# Fitting a nanobody to an Rpn family protein

How can a binder cover a patch of oily side chains while accommodating the polar groups among them? That is the problem posed by this largely helical site on a Bacillaceae Rpn family recombination-promoting nuclease/putative transposase, where phenylalanine, leucine and methionine lie alongside aspartate and asparagine.

Target sequence: MTKEYLDLKMDFMFKQLFGHPSRKNITIAFLNDLLNRKGQDRIVDVRYENTERIKSDPDGKTGLLDILVYTSNHERINIEIQVGNQHNMTERVLYYWAKLFFSPLASGQNDTELVPTIMISILNYPLFPHQNDRFHNSFHIYEDLDFYMWGSHLEFHTFDLTKFSQVKVETI

Starting nanobody (VHH) sequence: QLQLVESGGGLVQAGGSLRLSCTASGQTFLMGWFRQGPGKEREFVAVIFHKVGSTYYVDSVKGRFTISRDNAKNTLYLQMNSLKSEDTAVYYCIAISAAHLQIGYWGKGTRVTVSS

Predicted complex (target, then binder):
């Protein structure tokens, strides 16, 4: 197996930016930017994990970036770039979250240690077209009336590339 | 389609400076620079991220090159100081943005030649 990662789902640009462990600091900076991690909350290191053993279903007809890391904050983060609307994307994200959440950490630890598992979807289409025009939406499990968190083990983020250039007229 | 138009390349003596510009025709998620020297593959130079403006540089240009972005003008800059002959290359602007066909975009490139 060559060190060159010939992933047909990955564009040359994305592979050069995010696909090489020797440049993991680019991925760290990207994650901190996406998740607004600052000060003591910053990710300072990552370990790459193999997504193909866990997510064995090719999904899109476009080049996907699909990176799975375990971070210095003791959490798993999956970053995926999707082009083209895949029906049931919300169910797909939940399905793969569950597969990642219950999968052993890469070292084959005796675990059942469950760590926060964060799913980041970068999309070129609106997943929730009628809810809001925000570029970034984040999702956690909350109590229905007073919105305190169940816990931090499930966390989804969507970044809708079609909306970061839009200005919503919501203020007077 | 997103279009990227670079400018500012030219001939400069070693130790000199140049400022490259790249104007995007629309909004971009992130922007950066690659370069391709004579007989070499394209290589990463620098990137600036959208939200907080974090930057990252390849080691060979750290401390000499500064990437920056003017969001009002949709314009990316690369200030190149203390230029060396090994910086001779075609410099390509890159961007990630939404599009029907792809989300990664390359500019046409601008040539930088550093003479001794």
């Amino acid at each position: 197996m060559t060190k060159e990662y010939l992933d047909l789902k990955m564009d040359f640009m994305f592979k050069q930016l995010f696909g090489h462990p020797s440049r993991k600091n680019i991925t760290i900076a990207f994650l901190n930017d996406l998740l607004n991690r600052k000060g003591q909350d910053r990710i300072v290191d990552v370990r790459y994990e193999n997504t193909e053993r866990i997510k064995s279903d090719p999904d899109g007809k476009t080049g996907l970036l699909d990176i799975l890391v375990y971070t210095s904050n003791h959490e798993r983060i999956n970053i995926e770039i999707q082009v083209g609307n895949q029906h049931n994307m919300t169910e797909r994200v939940l399905y793969y979250w569950a597969k990642l959440f219950f999968s052993p950490l890469a070292s084959g630890q005796n675990d059942t240690e469950l760590v926060p598992t964060i799913m980041i979807s970068i999309l070129n289409y609106p997943l929730f077209p009628h809810q809001n025009d925000r570029f970034h939406n984040s999702f956690h499990i909350y109590e229905d009336l007073d919105f305190y968190m169940w816990g931090s083990h499930l966390e989804f983020h969507t970044f809708d590339l079609t909306k970061f250039s839009q200005v919503k007229v919501e203020t007077i | 389609q997103l279009q990227l138009v670079e400018s500012g390349g030219g001939l400069v003596q070693a130790g000199g400076s140049l400022r490259l510009s790249c104007t995007a025709s629309g909004q971009t998620f992130l922007m950066g620079w690659f370069r391709q020297g004579p007989g070499k593959e394209r290589e990463f130079v620098a990137v600036i991220f959208h939200k907080v403006g974090s930057t990252y540089y390849v080691d060979s240009v750290k401390g000499r090159f500064t990437i920056s972005r003017d969001n009002a003008k949709n314009t990316l800059y690369l200030q190149m100081n203390s230029l060396k002959s090994e910086d001779t290359a075609v410099y390509y602007c890159i961007a990630i943005s939404a599009a029907h066909l792809q989300i990664g975009y390359w500019g046409k490139g601008t040539r930088v030649t550093v003479s001794s």

All structures and binding effects described here are computed, not measured. Numbering runs sequentially along each chain and follows no antibody scheme. Mutations are always in the binder, and each candidate is built from, and compared with, the best design so far.

## The helical face and the neighbouring strands

Problem: Could His50Thr + Tyr56Thr boost the binder's affinity for the target?

Solution: Yes, predicted binding improves, and both mutations are carried forward. Binder position 50 gives up its contact with target Phe164, while the smaller Thr56 keeps target Ile26 but leaves Asn25. Elsewhere, binder Phe44 reaches target Arg23. Removing the bulky tyrosine may let the surfaces settle together, though neither mutation is tested alone.

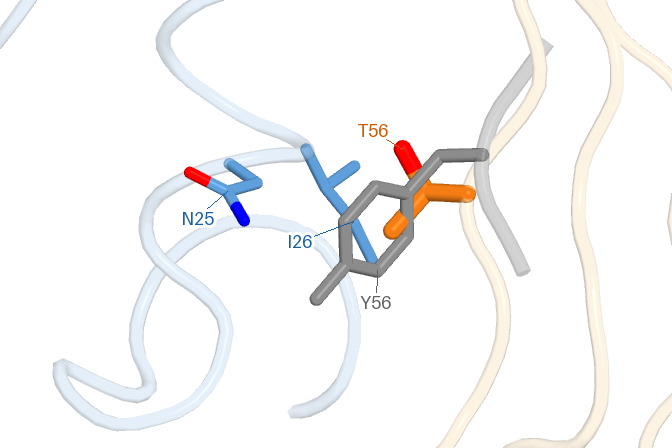
Tyr56Thr beside target Asn25 and Ile26, with the old side chain gray, the new one orange and target residues blue. Throughout, dashed lines are the polar contacts of just the one model drawn; only those that persist from model to model count as bonds in the text.

Problem: Is binding to the target worse or better with Ile96Val + Gly104Ser?

Solution: Far worse, by prediction. Binder Ile96 normally rests against target Phe14 and Phe18, and binder Gly104 grazes target Met10, Met13 and Phe14. The candidate cannot be placed reliably on the target, so no new contacts explain the loss.

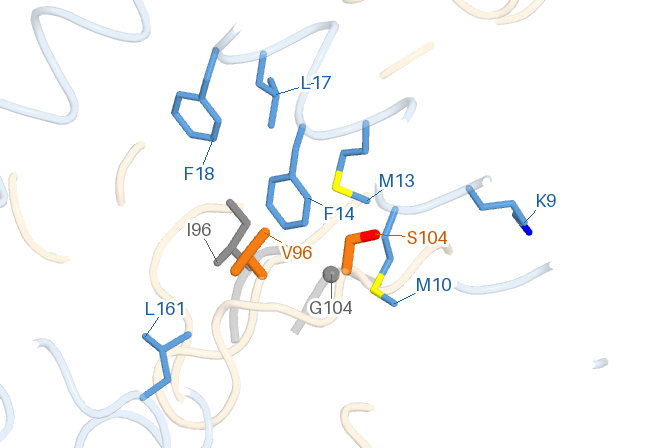
Ile96Val + Gly104Ser laid onto the earlier pose, near target Met10, Met13, Phe14 and Phe18.

Problem: After Leu30Ile + Leu101Ala, does the binder attach better than before?

Solution: No, it is predicted to attach about as before, and the pair is set aside. Binder position 30 trades glancing contact with target Leu17 and Phe18 for packing against target Phe30. Binder Ala101, like the leucine it replaces, only skims target Val83 and Asn124, so trimming it may cost little.

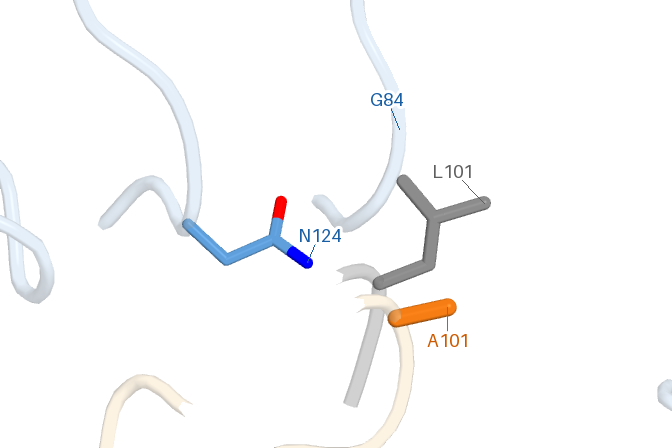
Leu101Ala beside target Gly84 and Asn124.

Problem: Could Thr50His + Leu101Ile strengthen binding?

Solution: Yes, computed binding improves, making this the best design so far. The pose shifts, and the restored binder His50 meets target Phe164, Val167 and Val169, where threonine has no lasting partner. Binder Ile101 now nestles against target Ile81 and Leu161. Both changes plausibly bury more hydrophobic surface, and their contributions cannot be separated.

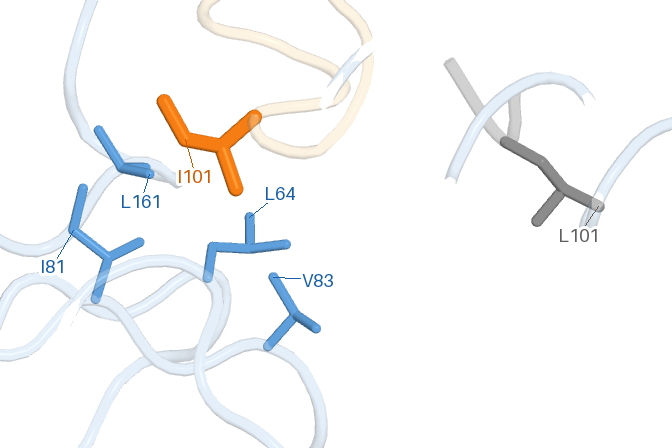
Leu101Ile among target Leu64, Ile81, Val83 and Leu161, with the old binder laid onto the new pose.

## Around the helix bearing target Asp33

Problem: Is binding worse or better with Lys51Arg + Gln102Leu?

Solution: Worse, as modelled. Binder Arg51 keeps lysine's backbone hydrogen bond to target Asp33 and adds bonds to target His136 and the Leu34 backbone, but loses packing against Leu34 and Phe159. Binder position 102 leaves target Leu64 for Met10, Phe14 and Leu161. Meanwhile, binder Phe29 loses target Ile122 and Leu161, which may outweigh the added hydrogen bonds.

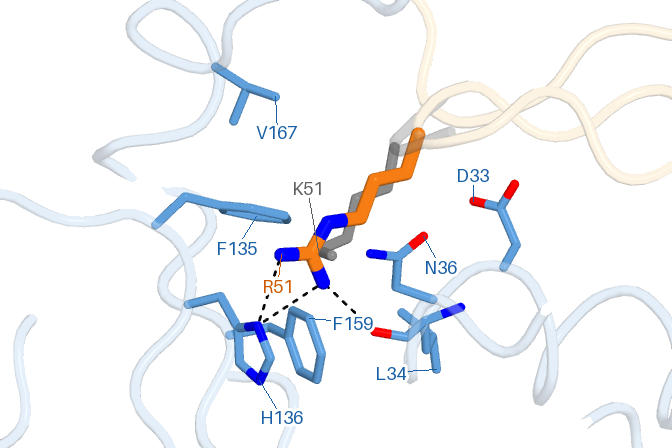
Lys51Arg near target Asp33, Leu34, His136 and Phe159.

Problem: Does the binder attach better after Lys51Ala + Val52Thr?

Solution: No, it is predicted to attach far less well. Binder Thr52 keeps valine's contacts with target Asp33 and adds a hydrogen bond. Binder Ala51, however, loses both its backbone bond to that aspartate and its packing against target Leu34, His136 and Phe159. A methyl group is probably too short to replace lysine's hydrocarbon stem.

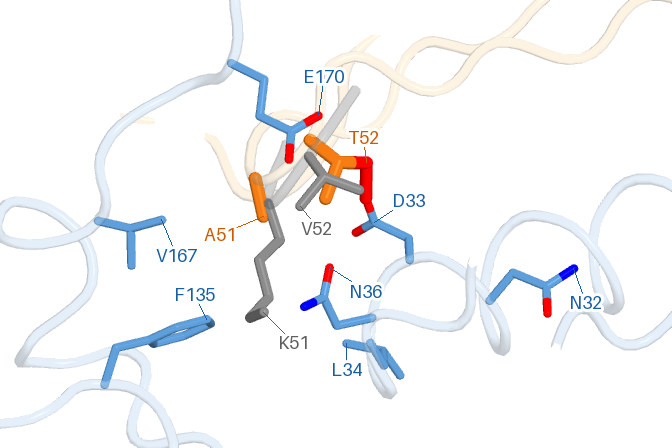
Lys51Ala + Val52Thr near target Asn32, Asp33, Leu34 and Asn36.

Problem: Could Phe49Tyr + Thr56Tyr raise affinity?

Solution: No, predicted affinity falls sharply. Binder Phe49 sits among target Phe18, Ala29, Phe30 and Asp33. Tyrosine there hydrogen-bonds to the target Ile26 backbone but loses Phe18, and the pose shifts. Binder Tyr56 keeps target Asn25 and Ile26 but loses Ala29. The added bulk may unseat the binder from this helix.

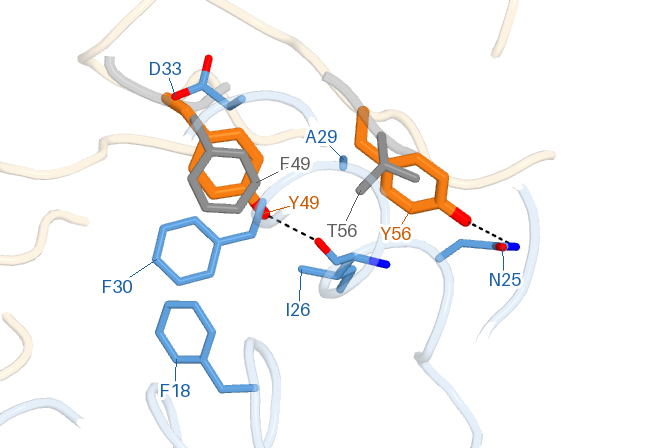
Phe49Tyr + Thr56Tyr near target Phe18, Asn25, Ile26 and Ala29.

Problem: Is binding worse or better with His50Thr + Gly104Ala?

Solution: Far worse in the prediction, with no dependable pose to inspect. The candidate removes the binder histidine that meets target Phe164, Val167 and Val169, and adds a methyl beside target Met10 and Met13. Since an earlier improvement includes binder Thr50, suspicion falls more on Ala104.

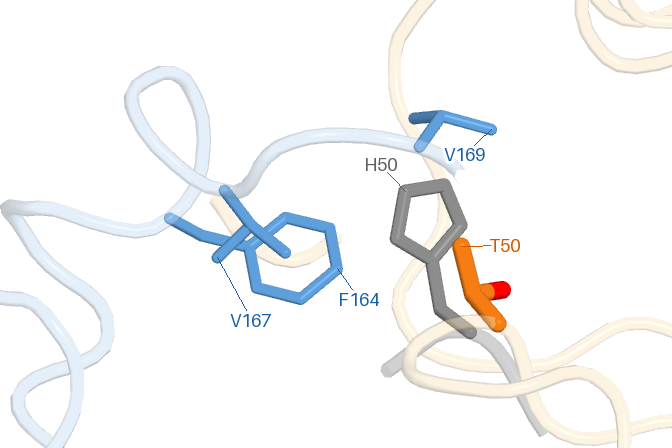
His50Thr beside target Phe164, Val167 and Val169.

Problem: After Phe49Leu + Gly104Glu, does the binder hold the target better?

Solution: No, its modelled hold is much weaker, and the pose moves. Binder Leu49 retains target Phe30 and Asp33 but loses Phe18 and Ala29. Binder Glu104 presses against target Met10, Met13 and Phe14, where glycine makes little contact. Placing a charge against such oily residues is probably costly.

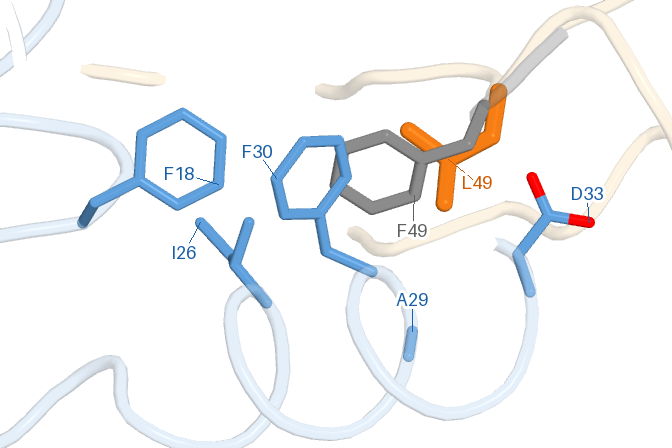
Phe49Leu among target Phe18, Ile26, Ala29, Phe30 and Asp33.

Problem: Could Thr56Tyr + Ile96Val boost binding?

Solution: No, it is expected to reduce binding. Binder Tyr56 again keeps target Asn25 and Ile26 while losing Ala29, and the shorter binder Val96 keeps target Phe14 while losing Met13. Either could contribute, although the result fits the earlier signs that threonine suits position 56.

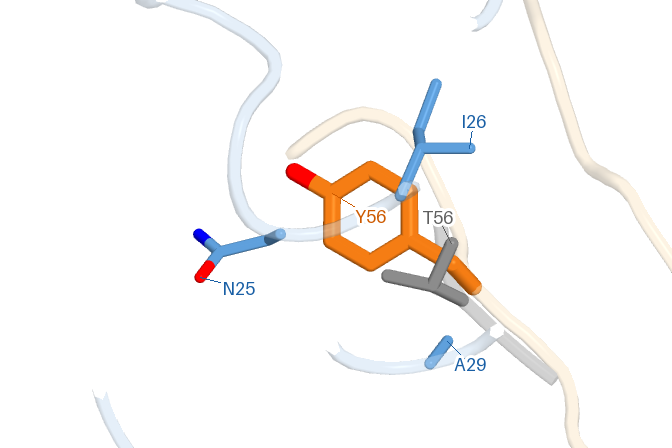
Thr56Tyr beside target Asn25, Ile26 and Ala29.

Problem: Is binding worse or better with Phe49Tyr + Lys51Ser?

Solution: Predicted binding is far worse. In a shifted pose, binder Tyr49 bonds to the target Ile26 backbone but leaves Phe18 and Asp33. Binder Ser51 merely brushes target Asp33, without lysine's backbone bond or packing. Again, a new hydrogen bond seems poor compensation for lost packing.

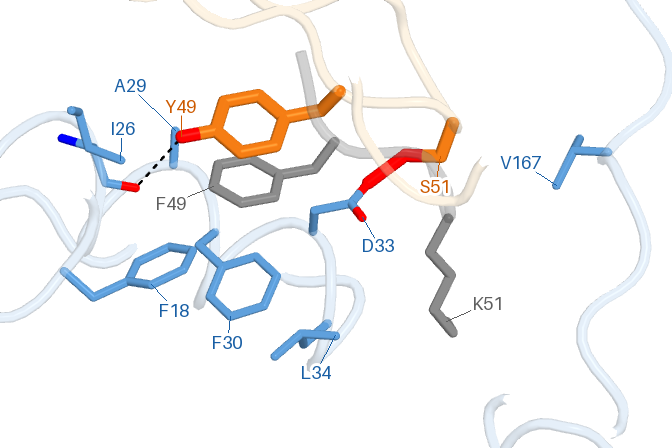
Phe49Tyr + Lys51Ser near target Phe18, Ile26, Asp33 and Leu34.

## The hydrophobic patches and their rim

Problem: Does the binder attach better after Phe49Arg + Gly104Glu?

Solution: No, computed attachment is far poorer, and no trustworthy pose emerges. Charges replace the binder's ring beside target Phe18 and Phe30 and its glycine beside target Met10 and Met13. Stripping water from these charges would probably be costly, but there are no contacts to confirm this.

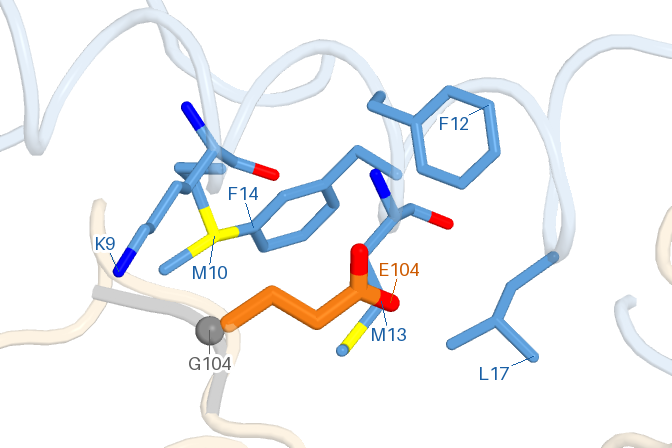
Gly104Glu laid onto the earlier pose, near target Met10, Met13 and Phe14.

Problem: Could Gln27Phe + Gly104Val increase affinity?

Solution: No, predicted affinity drops steeply. Binder Phe27 meets the same target residues as glutamine, Phe164 and Ser165. Binder Val104 contacts target Met10 and Met13 more fully than glycine, yet the binder loses contacts elsewhere with target Gln16, Leu17 and Ile122. Even a nonpolar side chain at position 104 may act as a wedge.

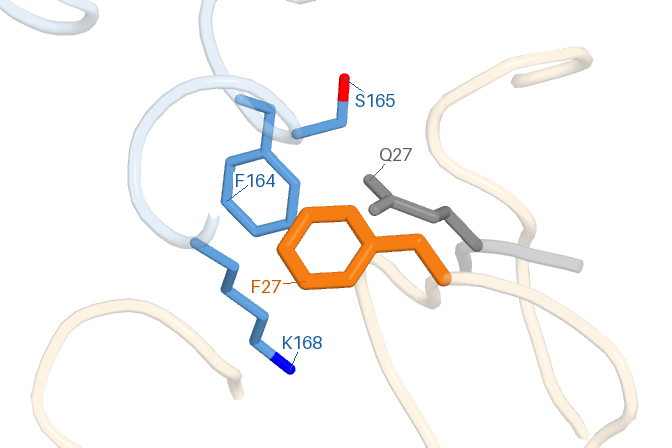
Gln27Phe beside target Phe164, Ser165 and Lys168.

Problem: Is binding worse or better with Phe29His + Phe49Leu?

Solution: Far worse, as computed, and the binder adopts a different pose. Its position 29 abandons target Phe30, Ile122 and Leu161 for a hydrogen bond to Asp33, while its Leu49 retains only target Ala29. The paired phenylalanines appear to anchor the binder's orientation.

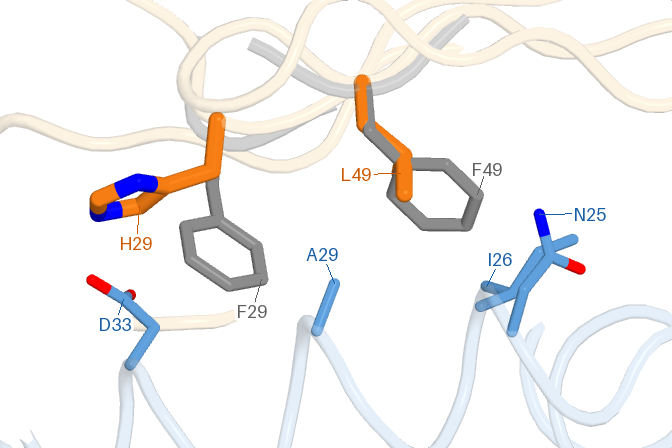
Phe29His + Phe49Leu near target Asn25, Ile26, Ala29 and Asp33, with the old binder laid onto the new pose.

Problem: After Lys51Glu + Ser54Thr, does the binder attach better than before?

Solution: No, predicted attachment stays about level, and neither mutation is kept. Binder Glu51 preserves the backbone bond to target Asp33 and the packing against Leu34 and Phe159, while exchanging His136 for Phe135. Binder Thr54, like serine, hydrogen-bonds to target Asp33. Tolerance of a charge reversal suggests that reach matters more than charge at position 51.

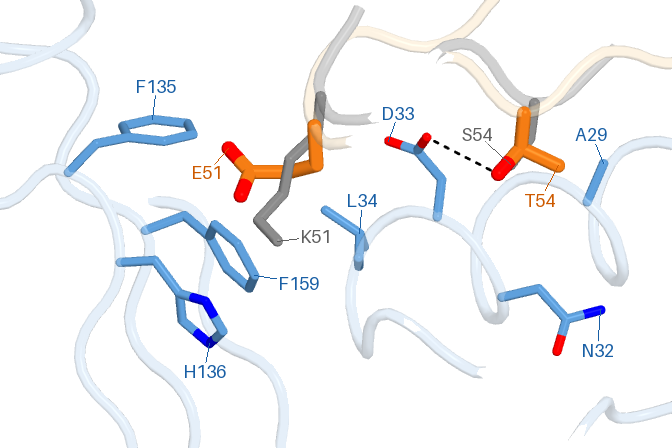
Lys51Glu + Ser54Thr near target Asp33, Leu34, Phe135, His136 and Phe159.

Problem: Could Ile96Val + Ala98Pro boost affinity?

Solution: Yes, predicted affinity rises, and both mutations are carried forward. Binder Val96 keeps target Phe14 but loses Met13, while binder Pro98 adds target Leu161 to alanine's contact with Phe164. Binder Thr28 also gains a backbone hydrogen bond to target Gln166. Proline may fill space and stiffen the loop. Since Val96 also appears in poorer candidates, proline is the likelier contributor, though it is not tested alone.

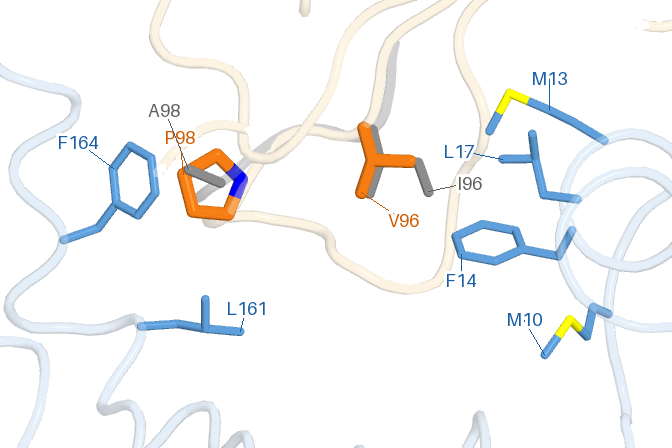
Ile96Val + Ala98Pro near target Met13, Phe14, Leu161 and Phe164.

Problem: Is binding worse or better with His50Asn + Thr56Val?

Solution: Worse, by prediction. Binder His50 lies against target Phe135, Phe164 and Gln166, whereas asparagine only grazes target Asp33, Phe164 and Gln166. Binder Val56 keeps target Asn25 and Ile26 but loses Ala29, and the binder's Thr28 bond disappears. Losing histidine's flat ring may loosen this edge.

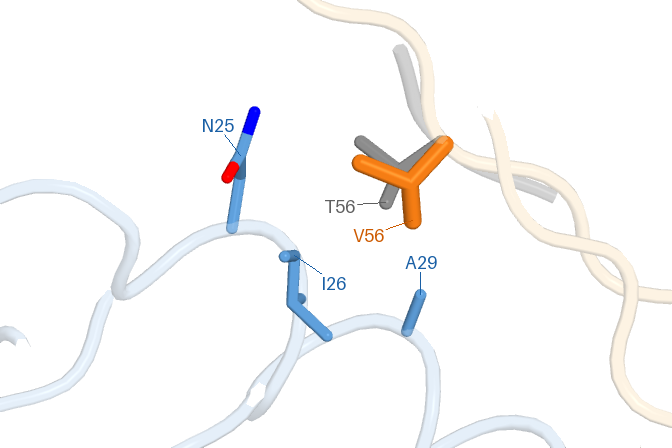
Thr56Val beside target Asn25, Ile26 and Ala29.

## The whole interface

The best design overall carries Tyr56Thr + Ile96Val + Ala98Pro + Leu101Ile and is predicted to bind far better than the start, in a confidently modelled pose.

Final sequence: QLQLVESGGGLVQAGGSLRLSCTASGQTFLMGWFRQGPGKEREFVAVIFHKVGSTTYVDSVKGRFTISRDNAKNTLYLQMNSLKSEDTAVYYCIAVSPAHIQIGYWGKGTRVTVSS

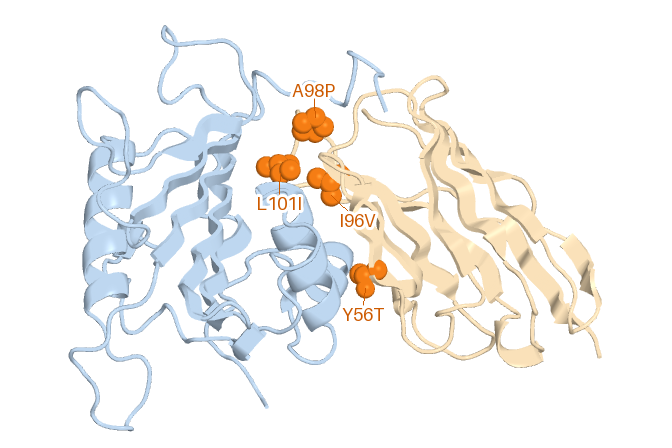
The final complex, with the target pale blue, the binder pale orange and side chains that differ from the start as orange spheres.

The predictions favor a binder that covers the target's hydrophobic surface closely, although every preference is inferred from paired mutations. They favor phenylalanine at binder position 29, against target Phe30, Ile122 and Leu161, and at position 49, against target Phe18, Ala29 and Phe30. Around these rings, binder His50, Pro98 and Ile101 extend the packing across target Phe164, Leu161 and Ile81.

Binder residues 51 to 54 supply backbone hydrogen bonds to target Asp33. Position 51 appears to need the reach of lysine or glutamate, with alanine, serine and the bulkier arginine all occurring in poorer candidates. Position 56 is best served by compact, polar threonine, and position 96 can hold isoleucine or valine, depending on its neighbours.

The predictions also favor keeping binder Gly104 beside target Met10 and Met13, since every candidate that replaces it fares far worse. They disfavor charges against the oily patches, tyrosine at binder position 49 or 56, and hydrogen bonds gained at the expense of hydrophobic packing.